Designing a minibinder against an endonuclease

The binder covers a stretch of the endonuclease's surface that runs from a helix near the end of the chain, across neighbouring loops, to strands bearing positively charged side chains. The structures described here are predictions, and every effect on binding is judged by computation from those models, with nothing measured.

The target, which may be one domain of the enzyme: MKIVWHSLPDFPDYEINRMGQIRRKSTGRVLKPFDDRRGYLRVSLNGKNVKVHILVAKMFVPNPHGYPIVDHKKGNKHDNRASQLEWCTIAENTRRAHALGLYPPPQEER

The starting binder, 91 residues long: MSKEEKLYDIISKYYLENEGGDIANNEELKEEIKEIGFKDKKLIVLLIIFFQNAVDYLEDQYPFSSKEELLKEHKDEIIKELKEFKDDYEQ

In silico complex, binder last:
């Protein structure tokens, strides 16, 4: 599969691909993302710290129902490939995060 | 003060003290929530997770607002959403 770079509409100096990489258009330099305190990867775009998975989902993941948040299908917050993301409700994201064991389960389930 | 407003106040205190990091594993927080009348241990964890995800959503919508500002400005909305989530869980 070829890597295709798309201009970010809100950050025209930058490009993004379906693998979750962001680069500066002028130099082709791929940005190194950093962890936030919730475990999400972010990049700095024109002085604004933006979550990578939000950028990927807005570009490449359809949202026909207008759901408010983006979830990682398998709970890996560092896997920002478009194929691993989906739009969902806050409630669904909450239940899924618990079911995937991203937080300690009730004592009897450990 | 309602049970849900007390819940909000407790979670927001721990959330801000932890600088917005993950607090769902905090045993002292869970005990405080139990003491105001929440008996279901799984629900307690889910409510903490829901709170964190709601603030994540607000940060995505308001990227230049601080966590403290968002909690102050959206308190009633978050309390309503927490209550709705709890009510749905208990059905």
């Amino acid at each position: 599969m070829k890597i295709v770079w798309h201009s970010l509409p809100d950050f025209p100096d930058y490009e993004i691909n379906r693998m979750g990489q962001i680069r500066r258009k002028s130099t082709g330099r791929v940005l190194k993302p950093f962890d936030d305190r919730r475990g999400y990867l972010r990049v700095s775009l024109n002085g604004k710290n933006v979550k990578v998975h939000i950028l990927v989902a807005k570009m490449f993941v359809p949202n026909p129902h207008g759901y408010p948040i983006v979830d990682h299908k398998k709970g890996n917050k560092h896997d920002n490939r478009a194929s691993q993301l989906e739009w969902c409700t806050i409630a669904e994201n909450t239940r899924r995060a618990h079911a995937l064991g991203l937080y300690p389960p009730p004592q009897e389930e450990r | 003060m309602s049970k849900e407003e007390k819940l909000y106040d407790i979670i927001s205190k721990y959330y801000l003290e932890n600088e917005g990091g993950d607090i769902a594993n905090n045993e002292e927080l869970k005990e405080e929530i139990k003491e105001i009348g929440f008996k279901d241990k799984k629900l307690i964890v889910l409510l903490i997770i829901f709170f964190q995800n709601a603030v994540d959503y607000l940060e995505d919508q308001y990227p230049f607002s601080s966590k403290e500002e968002l909690l102050k400005e959206h308190k009633d909305e978050i309390i309503k959403e927490l209550k709705e989530f709890k009510d749905d869980y208990e059905q």

Most of the starting contacts come from the binder's third helix. Its V45, L46, I49 and F50 lie along the target helix that carries I90, A91, T94 and H98, joined by F85 from the binder's fourth helix. Further along, binder N53 hydrogen-bonds to target R38 and T94, while binder D56 and D60 form salt bridges with target R38 and K51 respectively. A binder loop containing D22 and A24 rests against target Y103. All mutations below are in the binder, and each variant is built on the best design so far and compared with it.

Regarding the target, the Y62F variant is predicted to be as good a binder as the starting design. Position 62 lies in the loop after the third helix, and neither tyrosine nor phenylalanine makes a lasting contact with the target there. Removing a hydroxyl that has no partner across the interface seems to matter little. The mutation is not kept.

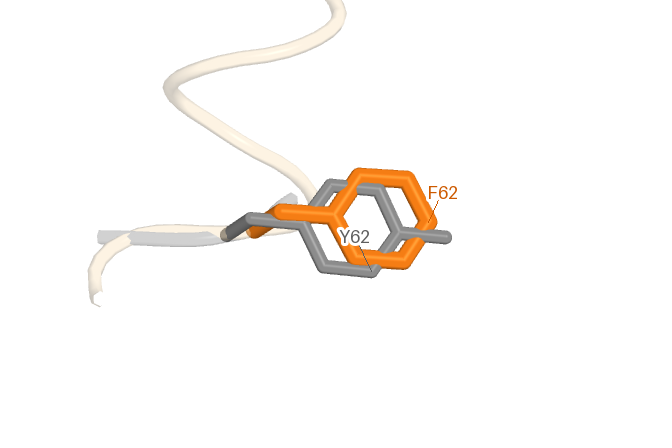
Y62F is shown with no target residue near enough to draw; in the close-ups the old side chain is gray, the new one orange and target residues blue. Dashes in these pictures mark polar contacts in a single prediction; some don't hold up in repeat predictions, and the text doesn't count them.

The V45S/D56W variant's modeled grip on the target is looser than before. Both positions are in the third helix. Valine lies against target H98, a contact the smaller, polar serine does not maintain, and tryptophan touches target R38 but cannot form aspartate's salt bridge. Binder Q52 and N53 also lose R38, and binder I49 loses target Y103. New contacts from the binder's G20 backbone to R38 and from its D60 to target K51 apparently do not compensate. Either mutation could be responsible, and both are dropped.

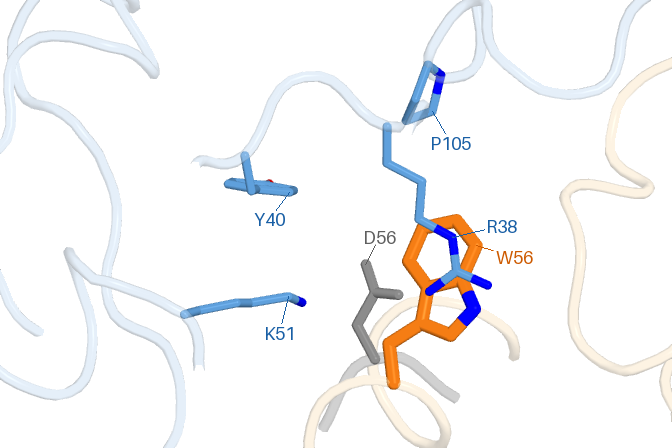
D56W is shown with target R38, Y40, K51 and P105.

What is modeled next is D60F, and it appears to impair binding. Near the end of the third helix, aspartate pairs with target K51 and touches target I54. Phenylalanine keeps I54 and reaches target K58 but gives up the salt bridge. Binder D56 picks up K51 in its place, while binder Y57 loses target I69. A bulky ring may suit this charged patch poorly and disturb the packing nearby. D60 stays.

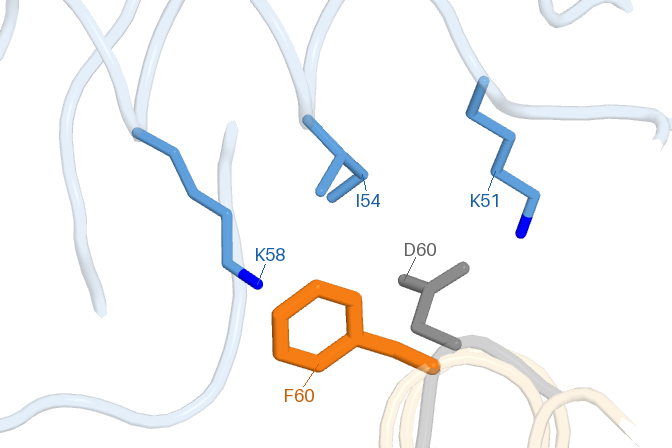
D60F is shown with target K51, I54 and K58.

The complex between the target and the D22E/D60S variant is predicted to hold about as tightly as the starting one. In the loop, glutamate preserves the contact with target Y103, and its extra length allows a salt bridge to target R38. Serine at 60 lets go of target K51 and I54, but binder D56 again takes up K51. Binder E59 pairs with target R42, although binder K67 brings a like charge close to that arginine. Gains and losses may cancel, which suggests that the D60 salt bridge is replaceable when other acids step in. Neither mutation is kept.

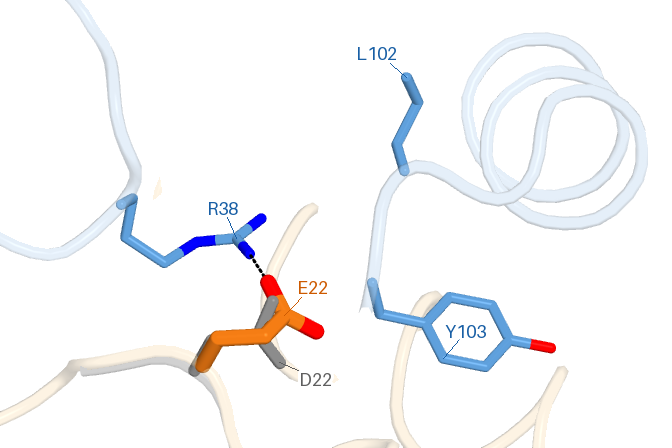
D22E is shown with target R38, L102 and Y103.

Against this target, D56S/Y57N is expected to be a worse binder than the starting design. These neighbours in the third helix face different patches. Serine trades the salt bridge with target R38 for a hydrogen bond to target K51. Asparagine still touches target P68 and I69 but, unlike tyrosine, does not reach target I90. Lost charge pairing and reduced nonpolar cover are both plausible causes, and the variant is set aside.

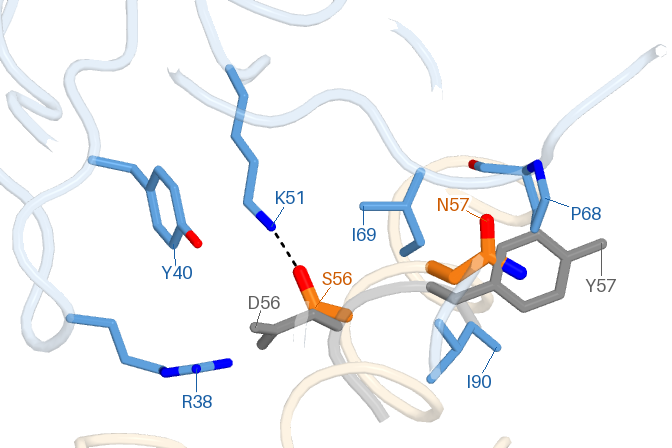
D56S and Y57N are shown with target R38, Y40, K51, P68, I69 and I90.

The A54E/E59R variant's predicted hold on the target is weaker than before. Both sites are in the third helix, at the margin of the interface. Position 54 only grazes target I90 as either alanine or glutamate. E59 brushes target R42, whereas arginine there has no persistent contact, and binder D60 gains some packing against target K51. These small shifts do little to explain the result, though an acid beside isoleucine and a positive charge near R42 could each be unfavorable. Neither is carried forward.

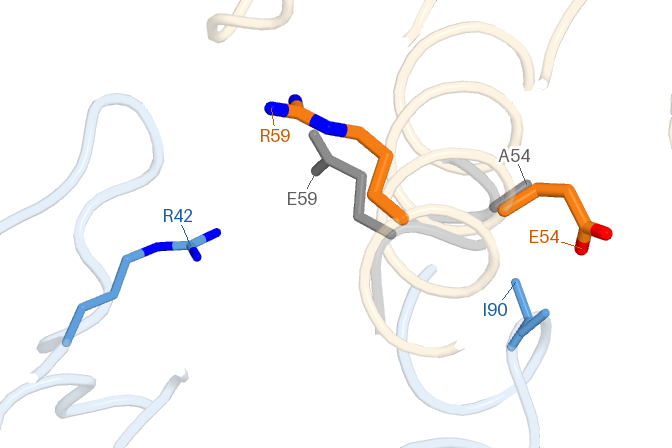
A54E and E59R are shown with target R42 and I90.

With I49P, the model indicates impaired binding. Isoleucine in the third helix spans target T94, H98 and Y103, and proline retains T94 and Y103 but loses H98. Binder K42 also comes away from H98, and binder F85 from T94. Proline offers less nonpolar reach and lacks the backbone NH needed for helical hydrogen bonding, so it probably both thins the contact and distorts the helix. I49 is retained.

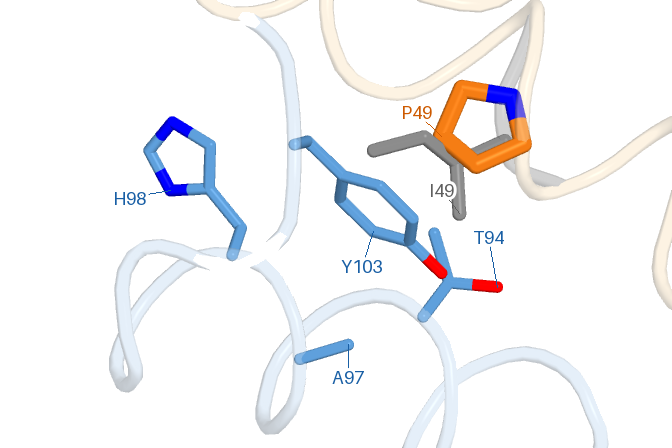
I49P is shown with target T94, A97, H98 and Y103.

The L46M/F64A complex is computed to be about as tight as the starting one. Methionine in the third helix keeps leucine's contacts with target T94 and H98 and extends to target R95, as a flexible nonpolar chain can. Alanine in the following loop gives up phenylalanine's contact with target K48. Either both changes are minor or one offsets the other. The starting design remains the best design so far.

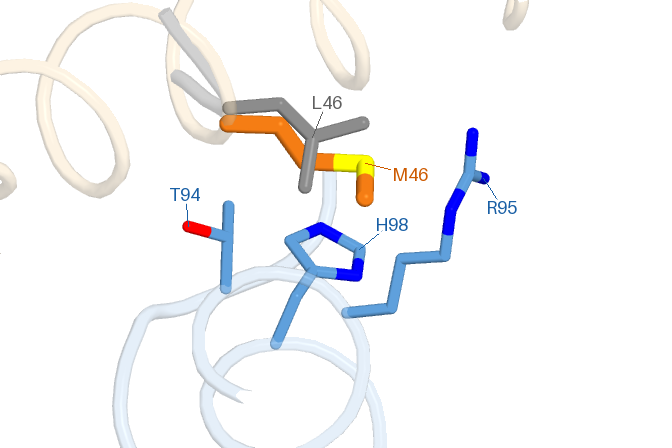
L46M is shown with target T94, R95 and H98.

As a binder of this target, E59T/P63A is predicted to be far worse than the starting design. The variant cannot be placed reliably on the target, so its contacts are unknown. Beforehand, E59 in the third helix only skims target R42, and P63 in the next loop has no regular partner, which leaves the size of the loss unexplained. Proline may help shape that loop, and the β-branched threonine is a poorer helix former than glutamate, but neither idea is tested alone. Both mutations are discarded.

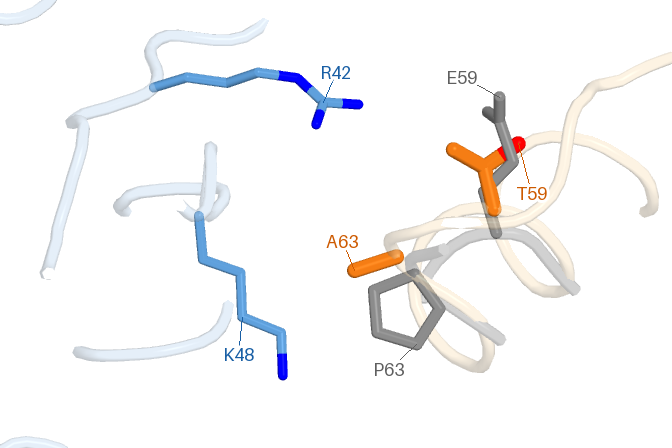
E59T and P63A are shown with target R42 and K48, with the variant laid onto the earlier design's pose.

The D22Q/A54N variant's grip on the target is modeled as tighter than before. Glutamine keeps the loop against target Y103 while removing a negative charge. In the third helix, asparagine makes a real contact with target I90, which alanine hardly reaches. Neutral amides may fit these two nonpolar surfaces better than acids, consistent with the glutamate at 54 gaining no such contact, but the credit cannot be divided. Both mutations are kept, and this becomes the best design so far.

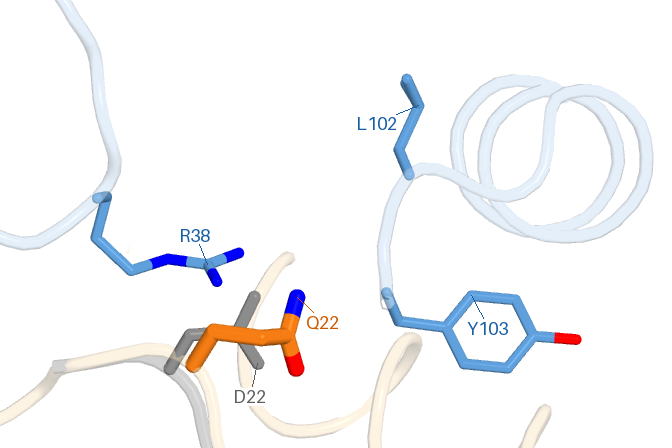
D22Q is shown with target R38, L102 and Y103.

The mutation modeled here is N53A, and it appears to enhance binding. In the best design so far, this asparagine in the middle of the third helix hydrogen-bonds to target R38, N93 and T94. Alanine gives up those bonds and only lightly touches the same residues, along with target I69 and I90. A polar side chain must shed water to enter an interface, and its hydrogen bonds may not repay that cost. Alanine also favors helix formation and may let the surfaces settle together more easily. These reasons are inferred, but the gain belongs to this one mutation, which joins D22Q/A54N in the best design so far.

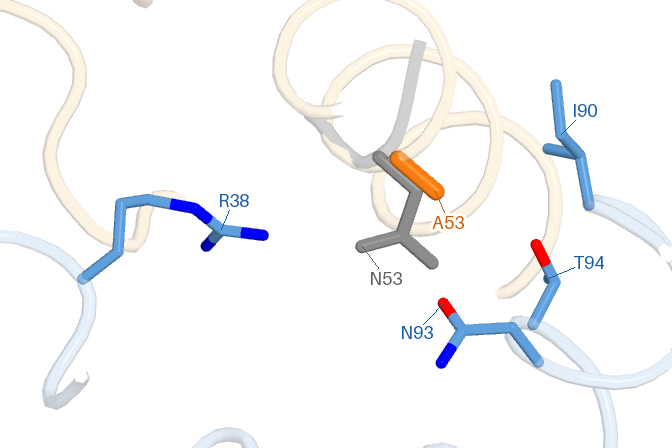
N53A is shown with target R38, I90, N93 and T94.

The complex with the Q22F/F85D variant is expected to be far weaker than that of the best design so far. No dependable binding arrangement emerges. Before mutation, Q22 in the loop touches target Y103, and F85 in the fourth helix covers target A91, T94 and R95. Replacing that ring with a small charged group could damage both the interface and the binder's own packing, though a bulky ring at 22 may also contribute. The variant is dropped.

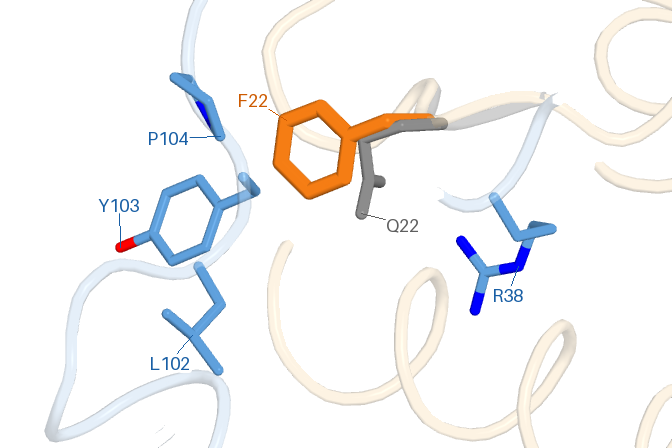
Q22F is shown with target R38, L102, Y103 and P104, with the variant laid onto the earlier design's pose.

Toward the target, N25L/E73K is predicted to be as good a binder as the best design so far. N25, in the loop, touches target P104 and hydrogen-bonds to its backbone. Leucine cannot make that bond and lies against target P106 instead. Binder Q22 gains a hydrogen bond to target R38, while binder A24 loses target Y103. Position 73, in the fourth helix, stays out of the interface with either charge. The loop seems to exchange one set of contacts for an equivalent one, and neither mutation is kept.

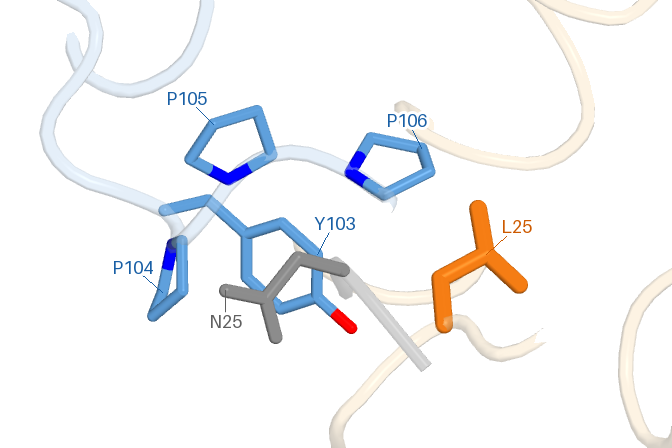
N25L is shown with target Y103, P104, P105 and P106.

The N25L/K75R variant's computed grip is no tighter or looser than before. Leucine again loses the hold on target P104, this time only brushing target Y103, P106 and Q107. Position 75, in the fourth helix, has no lasting contact as lysine or arginine. Binder Q22 again gains R38 and A24 loses Y103, while binder Y57 shifts from target I90 to I69 and binder F64 leaves target K48. Taken together, the N25L variants suggest that the hydrogen bond to P104 is dispensable. The best design so far is unchanged.

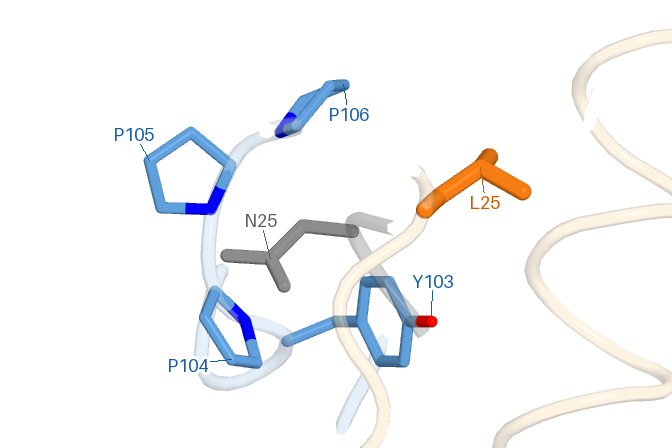
N25L is shown with target Y103, P104, P105 and P106.

Modeling A24K/V45L points to impaired binding. Alanine in the loop nestles against target Y103, and the long, charged lysine does not. In the third helix, valine now touches both target H98 and Y103, whereas leucine keeps only H98. Binder Q22 loses Y103 as well, and a new contact between binder Y57 and target I69 evidently does not make up for this. The likely cause is the uncovering of Y103, to which either larger side chain could contribute. Both are left out.

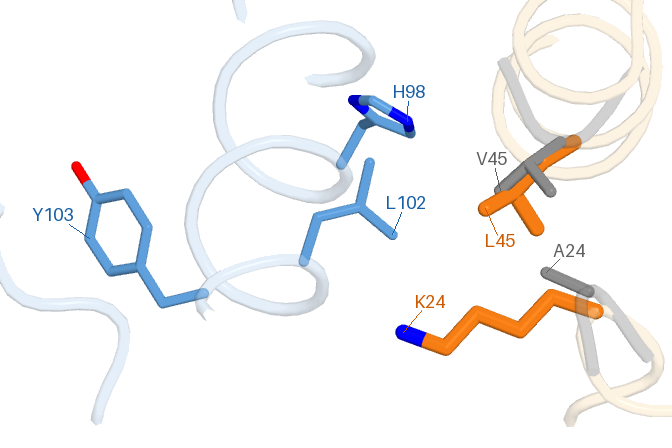
A24K and V45L are shown with target H98, L102 and Y103.

The target and the V45P/F64Y variant are predicted to associate less tightly than the target and the best design so far. Proline at 45 loses target Y103 and scarcely reaches target H98, which binder K42 also leaves. Tyrosine at 64 touches target K48 just as phenylalanine does. The contacts therefore point toward the proline, which may distort the third helix, although it is not tested alone. Neither mutation is adopted.

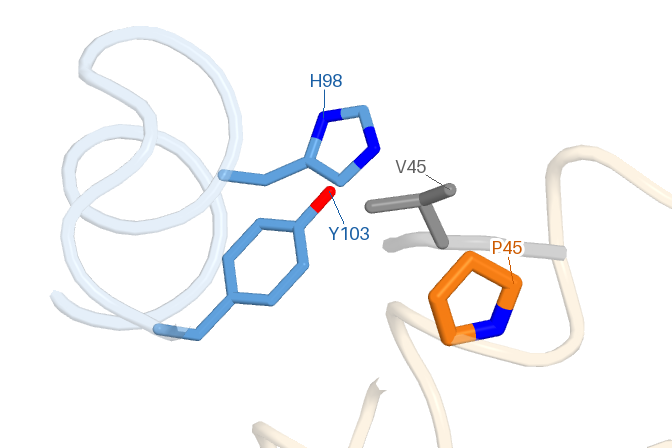
V45P is shown with target H98 and Y103.

For this target, F50Y/L58Y is predicted to be a better binder than the best design so far. Both positions lie in the third helix. Tyrosine at 50 covers target I90, A91 and T94 as phenylalanine does, and position 58 has no sustained target contact before or after. The visible changes come elsewhere: binder E59 forms salt bridges with target R42 and K51, though binder K67 comes near the like-charged R42. The tyrosines may adjust how the helix sits and so improve its charge pairing, but their separate roles are unknown. Both are carried forward.

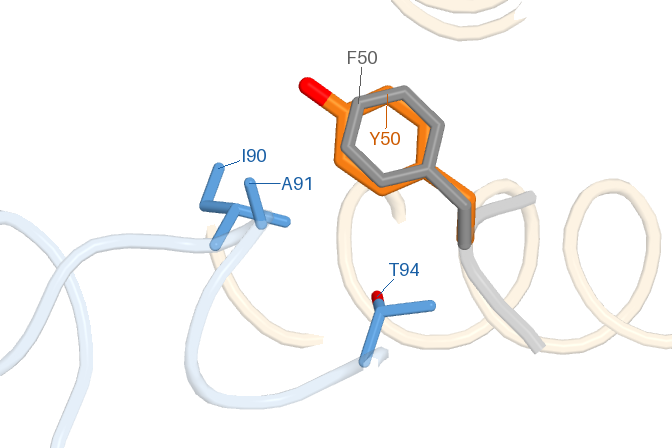
F50Y is shown with target I90, A91 and T94.

The L46N/F64K variant's expected grip on the target is far looser than before. The prediction settles on no trustworthy complex. In the best design so far, L46 in the third helix lies against target H98, and F64 in the loop against target K48. Asparagine puts a polar group into a nonpolar stretch of the helix, and lysine brings a positive charge toward K48. Since F64A is tolerated alongside L46M, loss of the ring alone is an unlikely explanation, but either new side chain could do the harm. The variant is discarded.

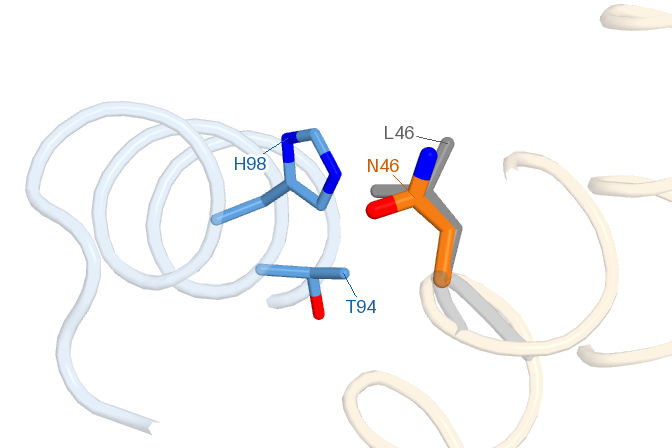
L46N is shown with target T94 and H98, with the variant laid onto the earlier design's pose.

The best design overall carries D22Q/F50Y/N53A/A54N/L58Y. It is predicted to bind far better than the starting design, and its interface is modeled with confidence.

Its sequence is: MSKEEKLYDIISKYYLENEGGQIANNEELKEEIKEIGFKDKKLIVLLIIYFQANVDYYEDQYPFSSKEELLKEHKDEIIKELKEFKDDYEQ

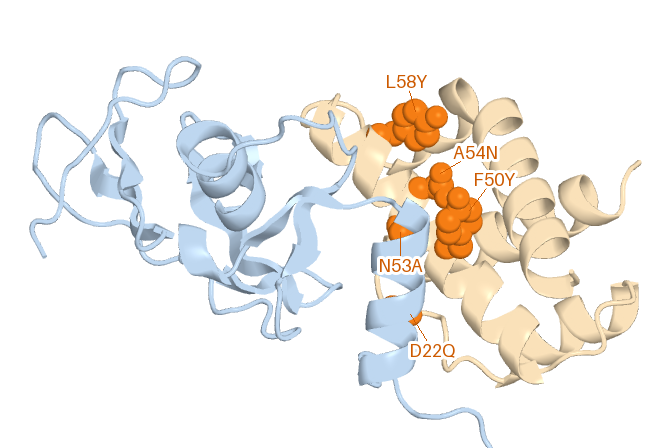
The final complex is shown with the target in pale blue, the binder in pale orange and the side chains that differ from the start as orange spheres.

The predictions favor an unbroken third helix that lays nonpolar side chains along the target's I90 to H98 helix and against its Y103. On the binder, that means valine at 45, leucine or methionine at 46, isoleucine at 49 and aromatic rings at 50, 57 and 85, with a small A24 and a neutral Q22 helping to cover Y103. Alanine is preferred to asparagine at 53 despite the lost hydrogen bonds, and this is the only gain traced to a single mutation. N54 against target I90, like Q22, Y50 and Y58, is supported only as part of a pair.

Facing target R38, R42 and K51, the models favor acids at binder positions 56, 59 and 60, with some freedom in which acid takes which partner. Binder positions 25, 62, 73 and 75 appear tolerant of the changes tried. The clearest things to avoid are proline at 49 and a bulky ring at 60. Paired mutations also argue against replacing V45 or P63, putting polar or charged groups at 46 or 85, and adding positive charge at 24, 59 or 64.